Q: An arginine sits between a proline and a lysine on a positively charged loop of the target, the energy transducer TonB from Pseudomonas.

The target sequence is: MVALDQQAPVYPRDARQAKIEGYVVLELAIRPDGTVASAKVLESKPRKLFDEAAISAVKRWKFQPRMVNGAAVEQRAKQTVRFDLK

The starting minibinder, 77 residues long, is: MSEEEFSEREYDRLTKDIVKTAAKIMAKGPSPEVERLIKELVELNGEPAEDPERLREINRRMQELLARVEAEAEKSS

This is the structural model for those sequences.
Amino acid sequence: MVALDQQAPVYPRDARQAKIEGYVVLELAIRPDGTVASAKVLESKPRKLFDEAAISAVKRWKFQPRMVNGAAVEQRAKQTVRFDLK
Amino acid sequence: MSEEEFSEREYDRLTKDIVKTAAKIMAKGPSPEVERLIKELVELNGEPAEDPERLREINRRMQELLARVEAEAEKSS
């Protein structure tokens, strides 16, 4: 399952300045129209630091609707949001 | 408040302090030794803590290492 548009998360300023990298693993509930209904943090490193930024980012994403018997259905997806310095 | 809740709130407070302090020090171009200590502190902050006793130990170690980072950074200012 792939997002149609994965807009980048906002890197927390102090984390960038401190050169802290990490990730957040999310479980997403995706509406039949492909929008994100909810996001649950399954894992993060460091704990909590990137959580809010990752959740905010995925809530802007849209996924391709899944059709079952001619009707769009709800979906769940596991998504990792990475915070890397370049 | 349970002991688990207290340790979780302490962890959250320490994380904010660590991130803010590390950002300030890194902005000044710290010595390699200070930079190494900050990396150790960040790694400690990211360690898993599945039970309250481990979380309390991690919190205590973070407090100690943060104090050492601050002291060493002041020496090289």
């Amino acid at each position: 399952m792939v997002a149609l548009d994965q807009q980048a998360p906002v890197y927390p300023r102090d984390a960038r300045q401190a050169k802290i990298e990490g990730y957040v693993v999310l479980e997403l509930a995706i509406r039949p129209d492909g929008t994100v209904a909810s996001a649950k943090v399954l894992e993060s490193k460091p704990r909590k630091l990137f959580d809010e930024a990752a959740i905010s980012a995925v809530k802007r994403w849209k996924f391709q609707p899944r059709m079952v018997n001619g009707a769009a259905v709800e979906q769940r997806a596991k998504q990792t949001v990475r915070f890397d310095l370049k | 408040m349970s002991e688990e809740e207290f340790s979780e709130r302490e962890y959250d407070r320490l994380t904010k302090d660590i991130v803010k302090t590390a950002a300030k020090i890194m902005a000044k171009g710290p010595s390699p030794e200070v930079e190494r200590l900050i990396k150790e502190l960040v790694e400690l902050n990211g360690e898993p803590a599945e039970d309250p006793e481990r979380l309390r130990e991690i919190n205590r170690r973070m407090q100690e290492l943060l104090a050492r980072v601050e002291a060493e950074a002041e020496k090289s200012s």

How do they meet?

A: The binder's first helix runs from that loop, at target Arg47 and Lys48, to a target helix bearing Asp14, Gln17 and Ala18. Its second helix reaches target Ile20. All structures and outcomes here are computed, not measured. Each step alters the parent, the best binder so far.

Q: Does Tyr11→Phe with Glu43→Lys make the binder less effective?

A: No, it is predicted to be about equally effective, and the parent stays. Phe11 rests against target Arg47 as tyrosine does, suggesting the hydroxyl is dispensable here. Lys43 gives up only a glancing contact with target Lys45.

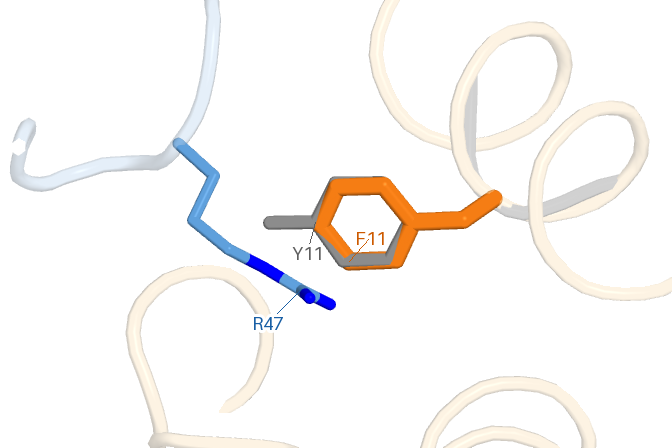
Tyr11→Phe beside target Arg47, with the old side chain gray, the new one orange and the target blue. These views use one predicted model apiece and draw its polar contacts as dashes; some don't hold up in repeat predictions, and the text doesn't count them.

Q: Could Ala23→Leu with Met26→Leu boost binding?

A: No, predicted binding drops sharply. In the parent, Ala23 nestles against target Asp14 and Gln17, and Met26 against target Ala18 and Lys19. The variant cannot be placed reliably, so crowding by the larger Leu23 is only a possibility.

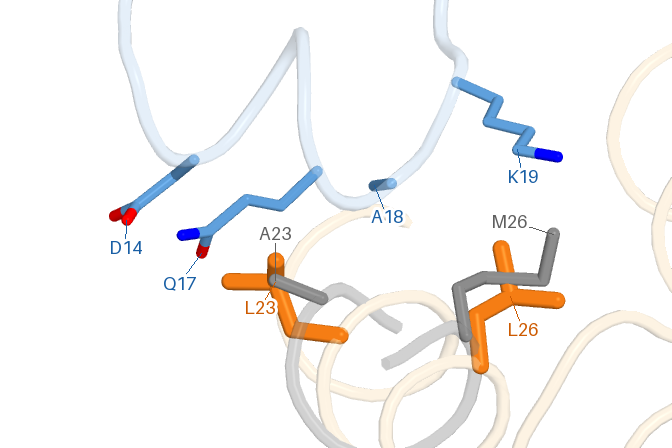
Ala23→Leu and Met26→Leu with target Asp14, Gln17, Ala18 and Lys19.

Q: Would Tyr11→Asp with Asp12→Gln be a gain or a loss?

A: A predicted loss. Asp11 trades ring packing for a salt bridge to target Arg47, while binder Glu8 loses its own bridge there and Gln12 lets go of target Lys48. New backbone hydrogen bonds linking binder Asn45 and Glu47 to target Arg47 apparently fail to compensate.

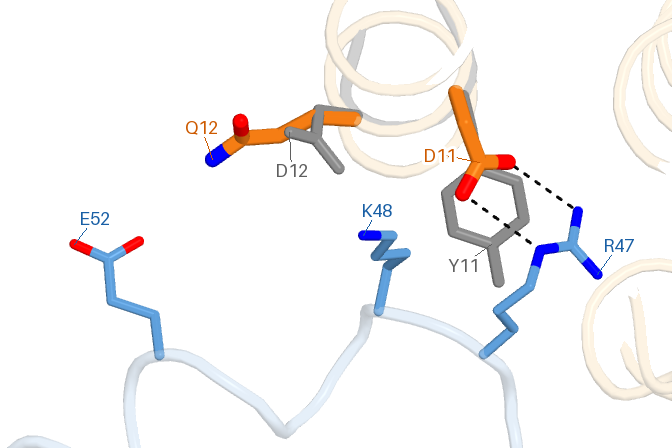
Tyr11→Asp and Asp12→Gln near target Arg47 and Lys48, with the old binder laid onto the new pose.

Q: Is the variant with Lys20→Arg and Val42→Thr a stronger binder?

A: Yes, it is predicted to be stronger and becomes the parent. Arg20, like the lysine, only grazes target Asp14. Binder position 42 moves from target Ile20 to target Lys45 and Pro46, while binder Val19 and Ile38 close onto that isoleucine. Binder Met26 gains a backbone hydrogen bond to target Gln17, though binder Asp12 loses its packing against target Lys48. Better burial of a hydrophobic patch may explain the gain, but neither substitution is tested alone.

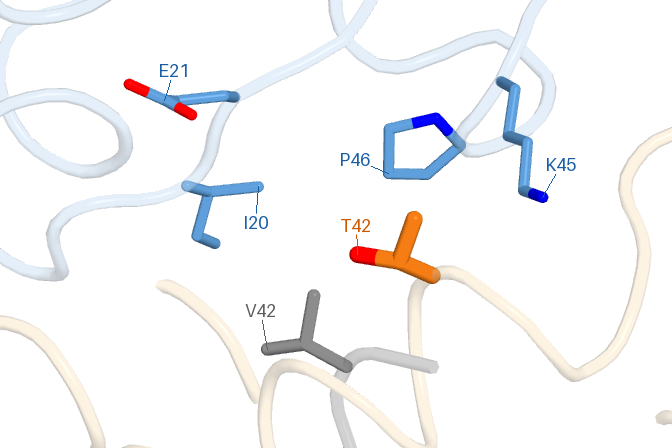
Val42→Thr with target Ile20, Glu21, Lys45 and Pro46.

Q: Does Asn45→Trp with Gly46→Glu make binding less effective?

A: No, more effective in the prediction, and both are carried forward. Where Asn45 lies against target Arg47, Trp45 covers target Ile20 and Pro46, a nonpolar surface suited to a broad ring. Glu46 turns glycine's faint contact with target Lys45 into a salt bridge. Binder Asp12 and Glu35 gain bridges to target Arg47 and Lys19 respectively, while binder Glu8 and Tyr11 give up some contacts with the charged loop.

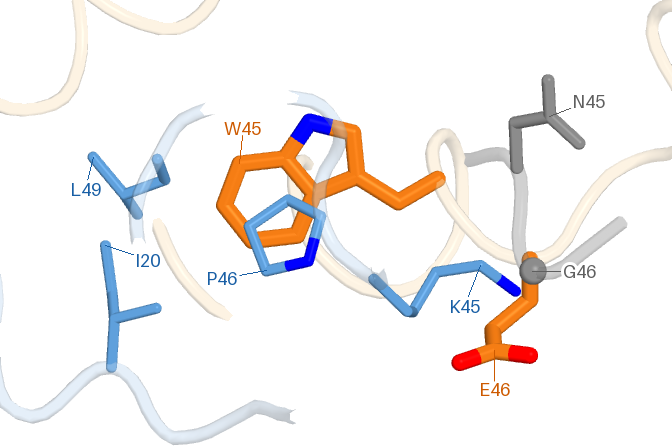
Asn45→Trp and Gly46→Glu near target Ile20, Lys45 and Pro46, with the old binder laid onto the new pose.

Q: Could Lys24→Arg with Glu74→Ala raise affinity?

A: No, predicted affinity stays about level, so the parent is kept. Neither position touches the target steadily, before or after.

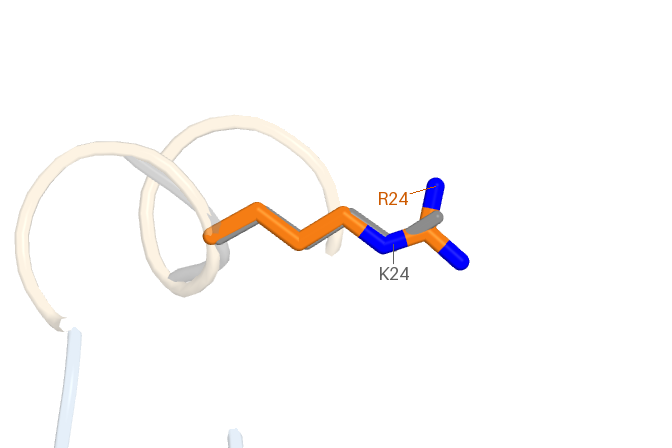
Lys24→Arg, with no target residue close enough to draw.

Q: Would Val19→Leu with Ala27→Arg help or hurt?

A: It is predicted to hurt badly. Val19 fits against target Asp14 and Ile20, whereas the longer Leu19 meets target Leu49 instead. Arg27 keeps alanine's contact with target Gln17 and bridges to target Asp14, but approaches the like charge of target Arg13. Binder Asp12 also loses its bridge to target Arg47. Either repacking or repulsion could be responsible.

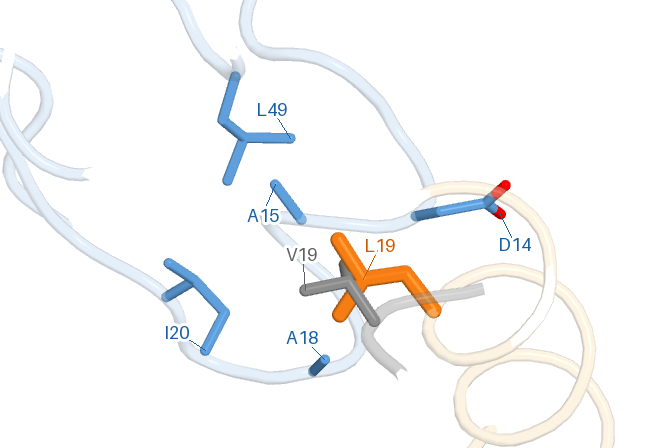
Val19→Leu with target Asp14, Ala18, Ile20 and Leu49.

Q: Does Tyr11→Trp with Arg20→Lys give a stronger binder?

A: No, a far weaker one, as modelled. Trp11 hardly reaches target Arg47, where tyrosine packs, and binder Met26 shifts from target Ala18 toward Gln17. Binder position 20 skims target Asp14 either way. The bigger ring may fit poorly, though reversing the earlier arginine substitution could also matter.

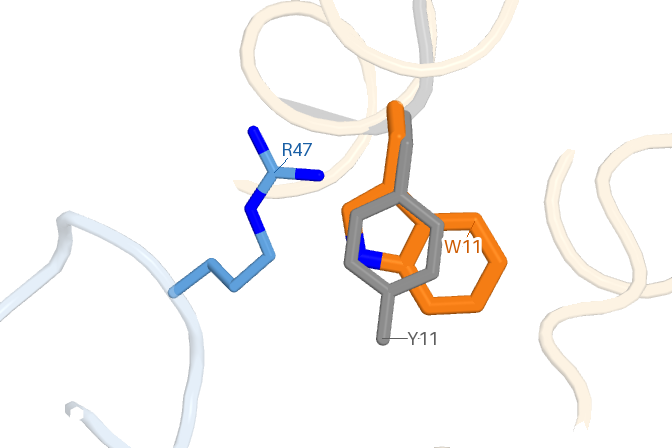
Tyr11→Trp beside target Arg47.

Q: Does Ala22→Val with Ala23→Pro impair binding?

A: Yes, severely in the prediction, with no dependable bound arrangement. The parent's Ala22 brushes target Ala18, and its Ala23 sits against target Asp14 and Gln17. Proline lacks the backbone hydrogen that helical bonding needs, and valine also suits helices poorly, so the first helix may distort.

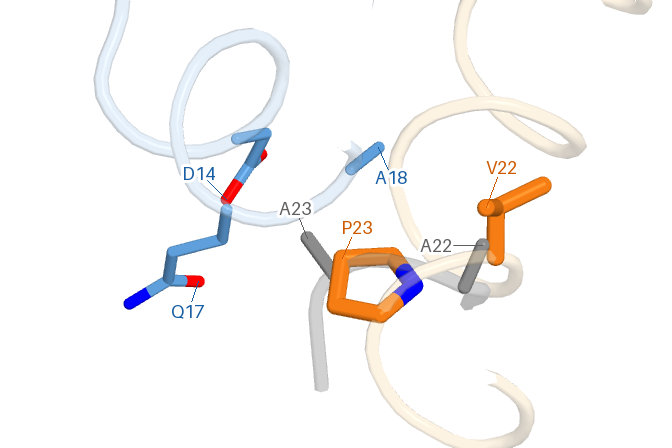
Ala22→Val and Ala23→Pro with target Asp14, Gln17 and Ala18.

Q: Could Ala27→Pro with Ile38→Val improve binding?

A: No, binding is expected to stay about level, and the parent remains. Pro27 still meets target Gln17, and Val38 still meets target Ile20. Proline may be tolerated here because it lies near the end of the helix.

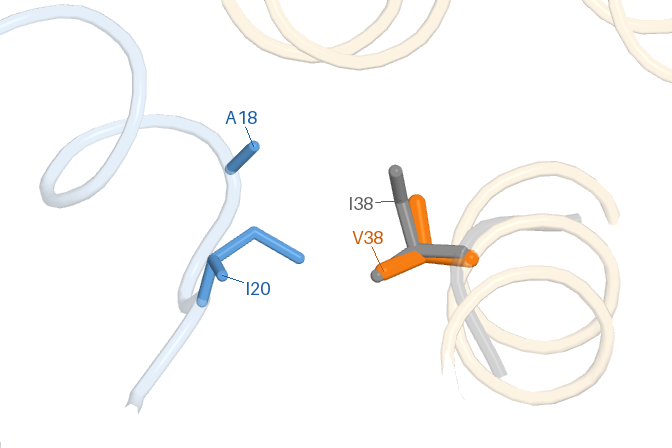
Ile38→Val with target Ala18 and Ile20.

Q: Is Ala23→Asp with Ile38→Lys a gain or a loss?

A: A large predicted loss, with the binder's placement uncertain. Judging from the parent, Asp23 would face the like charge of target Asp14, and Lys38 would bring a charge against hydrophobic target Ile20. Either could be costly.

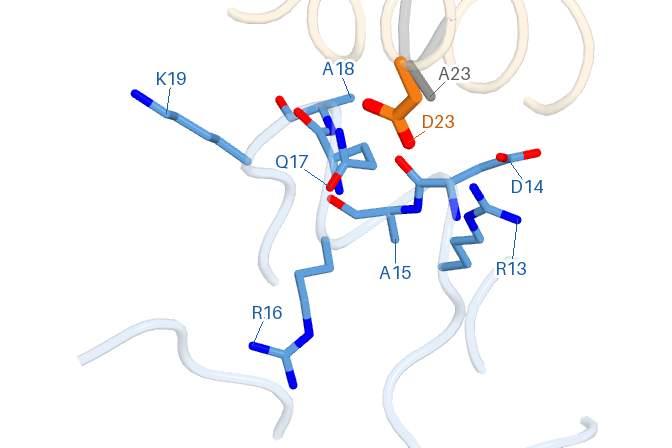
Ala23→Asp near target Asp14, Gln17 and Ala18, with the variant laid onto the parent's pose.

Q: Is the variant with Asp12→Glu and Ala23→Ser stronger?

A: No, it is predicted to be weaker. Glu12 bridges to target Lys48 but abandons aspartate's hold on target Arg47. Ser23 keeps alanine's packing and adds a hydrogen bond to target Asp14, so an extra bond need not mean a better design.

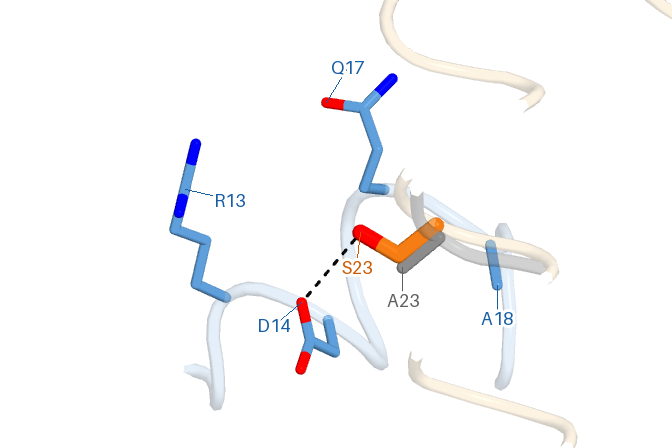
Ala23→Ser with target Arg13, Asp14, Gln17 and Ala18.

Q: Does Met26→Phe with Ile38→Val make the binder less effective?

A: No, about equally effective as computed, and the parent stays. Phe26 lies on target Gln17 and Ala18 rather than Ala18 and Lys19, with a backbone hydrogen bond to that glutamine. The shorter Val38 only skims target Ile20. This patch seems to accept some nonpolar reshaping.

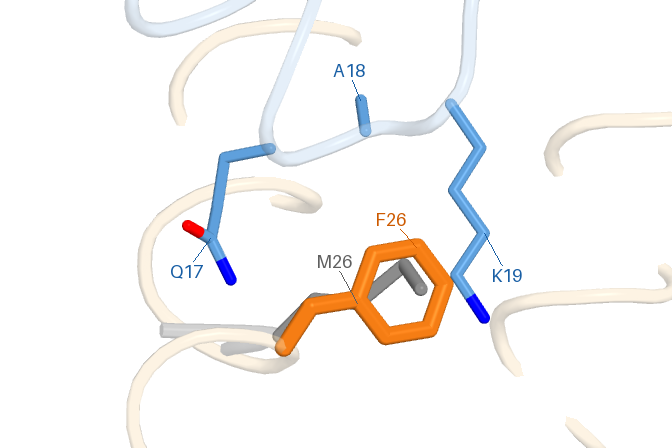
Met26→Phe with target Gln17, Ala18 and Lys19.

Q: Could Glu8→Asn with Asp12→Thr boost affinity?

A: No, predicted affinity is about unchanged, and neither is kept. Thr12 stays against target Lys48 but loses the salt bridge to target Arg47. Asn8 hydrogen-bonds to that arginine, which Glu8 hardly touches, and may compensate.

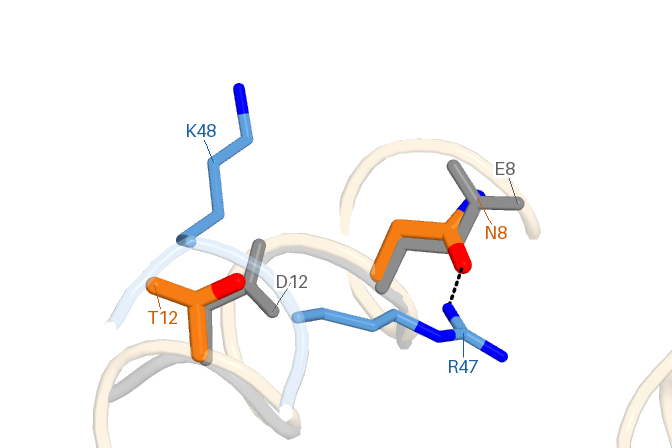
Glu8→Asn and Asp12→Thr with target Arg47 and Lys48.

Q: Would Trp45→His with Glu46→Gly be a gain or a loss?

A: A large loss in predicted binding. The smaller His45 retains target Pro46 but no longer covers target Ile20, and Gly46 cannot bridge to target Lys45. This supports the importance of the pair without separating their contributions.

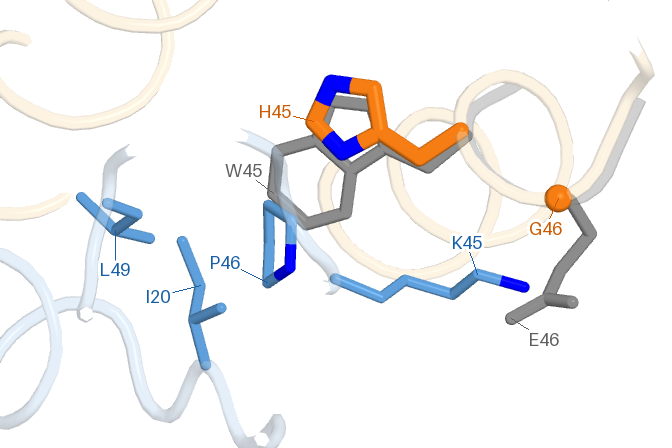
Trp45→His and Glu46→Gly with target Ile20, Lys45 and Pro46.

Q: Does the variant with Ala22→Tyr and Ile38→Leu bind more strongly?

A: No, it is predicted to bind far more weakly. Tyr22 makes fuller contact with target Ala18, but Leu38 leaves target Ile20. Binder Asp12 and Glu35 lose their salt bridges, while binder Glu8 and Arg20 gain others. Tyrosine's bulk or leucine's different branching may shift the fit.

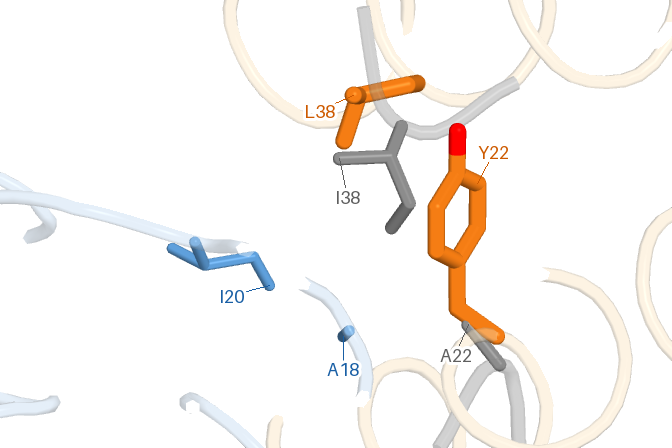
Ala22→Tyr and Ile38→Leu with target Ala18 and Ile20.

Q: Does Tyr11→Phe with Ala23→Glu weaken binding?

A: Yes, greatly in the prediction, and no trustworthy pose emerges. Phe11 is tolerated in the first step, so suspicion falls on Glu23, which would put bulk and negative charge where alanine meets target Asp14.

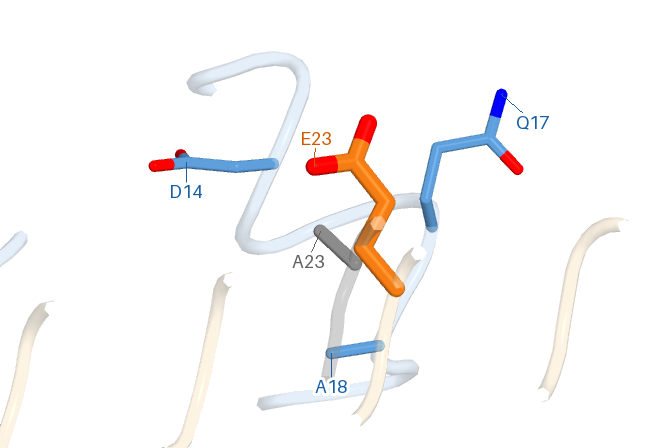
Ala23→Glu with target Asp14, Gln17 and Ala18.

Q: Could Tyr11→Phe with Ala27→Ser boost binding?

A: No, predicted binding falls steeply. Phe11 still rests on target Arg47, and Ser27 merely loosens the contact with target Gln17. The contacts do not explain so large a drop, and Phe11 cannot be assumed harmless in this parent.

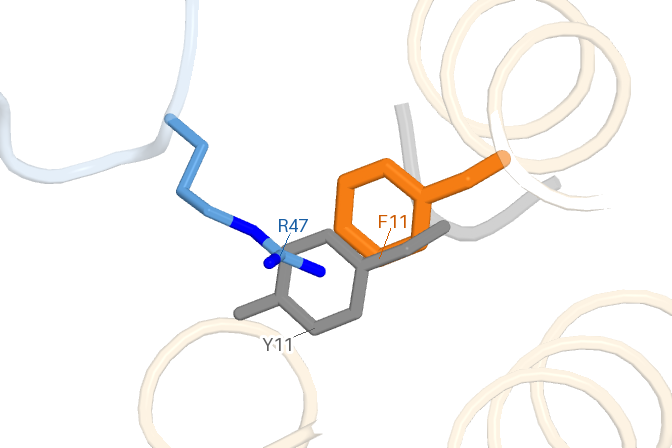
Tyr11→Phe beside target Arg47.

Q: Would Ala23→Glu with Glu46→Ile help or hurt?

A: It is predicted to hurt greatly. Glu23 keeps alanine's contacts with target Asp14 and Gln17, presumably at the cost of repulsion from the aspartate. Ile46 forfeits the salt bridge to target Lys45, so both may contribute.

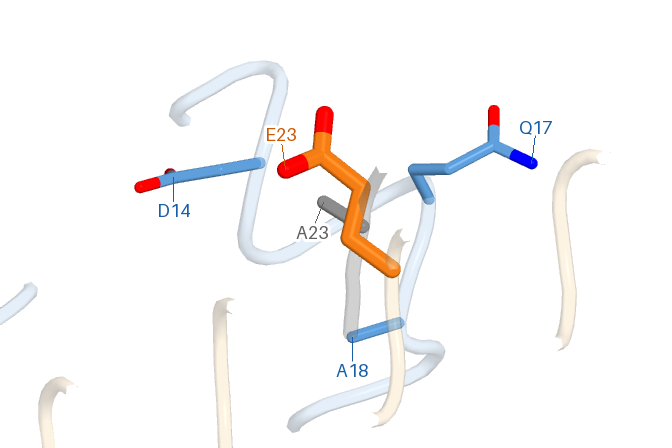
Ala23→Glu beside target Asp14, Gln17 and Ala18.

Q: Which design comes out best overall?

A: The one carrying Lys20→Arg, Val42→Thr, Asn45→Trp and Gly46→Glu, which is predicted to bind far better than the start.

Its sequence is: MSEEEFSEREYDRLTKDIVRTAAKIMAKGPSPEVERLIKELTELWEEPAEDPERLREINRRMQELLARVEAEAEKSS

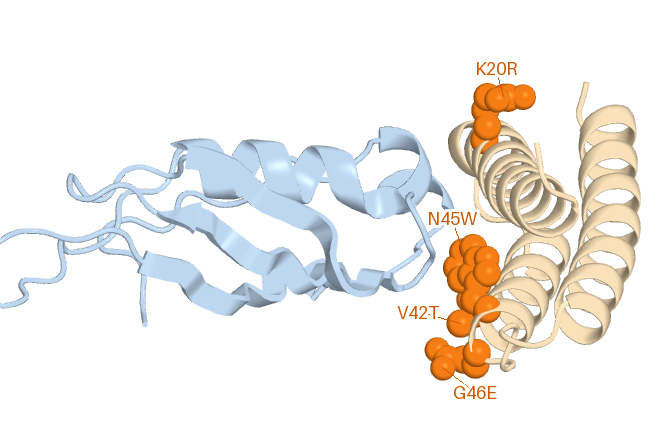
The whole final complex, with the target pale blue, the binder pale orange and side chains that differ from the start as orange spheres.

Q: What does this target want from a binder?

A: The predictions favor a hydrophobic cover over target Ile20, made by binder Val19, Ile38 and Trp45, with the tryptophan also spanning target Pro46. Around it they favor acids facing positive charges: binder Asp12, Glu35 and Glu46 pair with target Arg47, Lys19 and Lys45 respectively, while binder Tyr11 lies against the arginine. Facing the target helix, they favor alanine at binder positions 22, 23 and 27, although proline is tolerated at 27. Methionine or phenylalanine serves at binder position 26, and valine can stand in at 38.

Because the substitutions come in pairs, the warnings are inferences. In the binder, the predictions argue against bulk, negative charge or proline at 23, leucine at 19, leucine or lysine at 38, arginine or serine at 27, aspartate or tryptophan at 11, and giving up the Trp45 and Glu46 pair.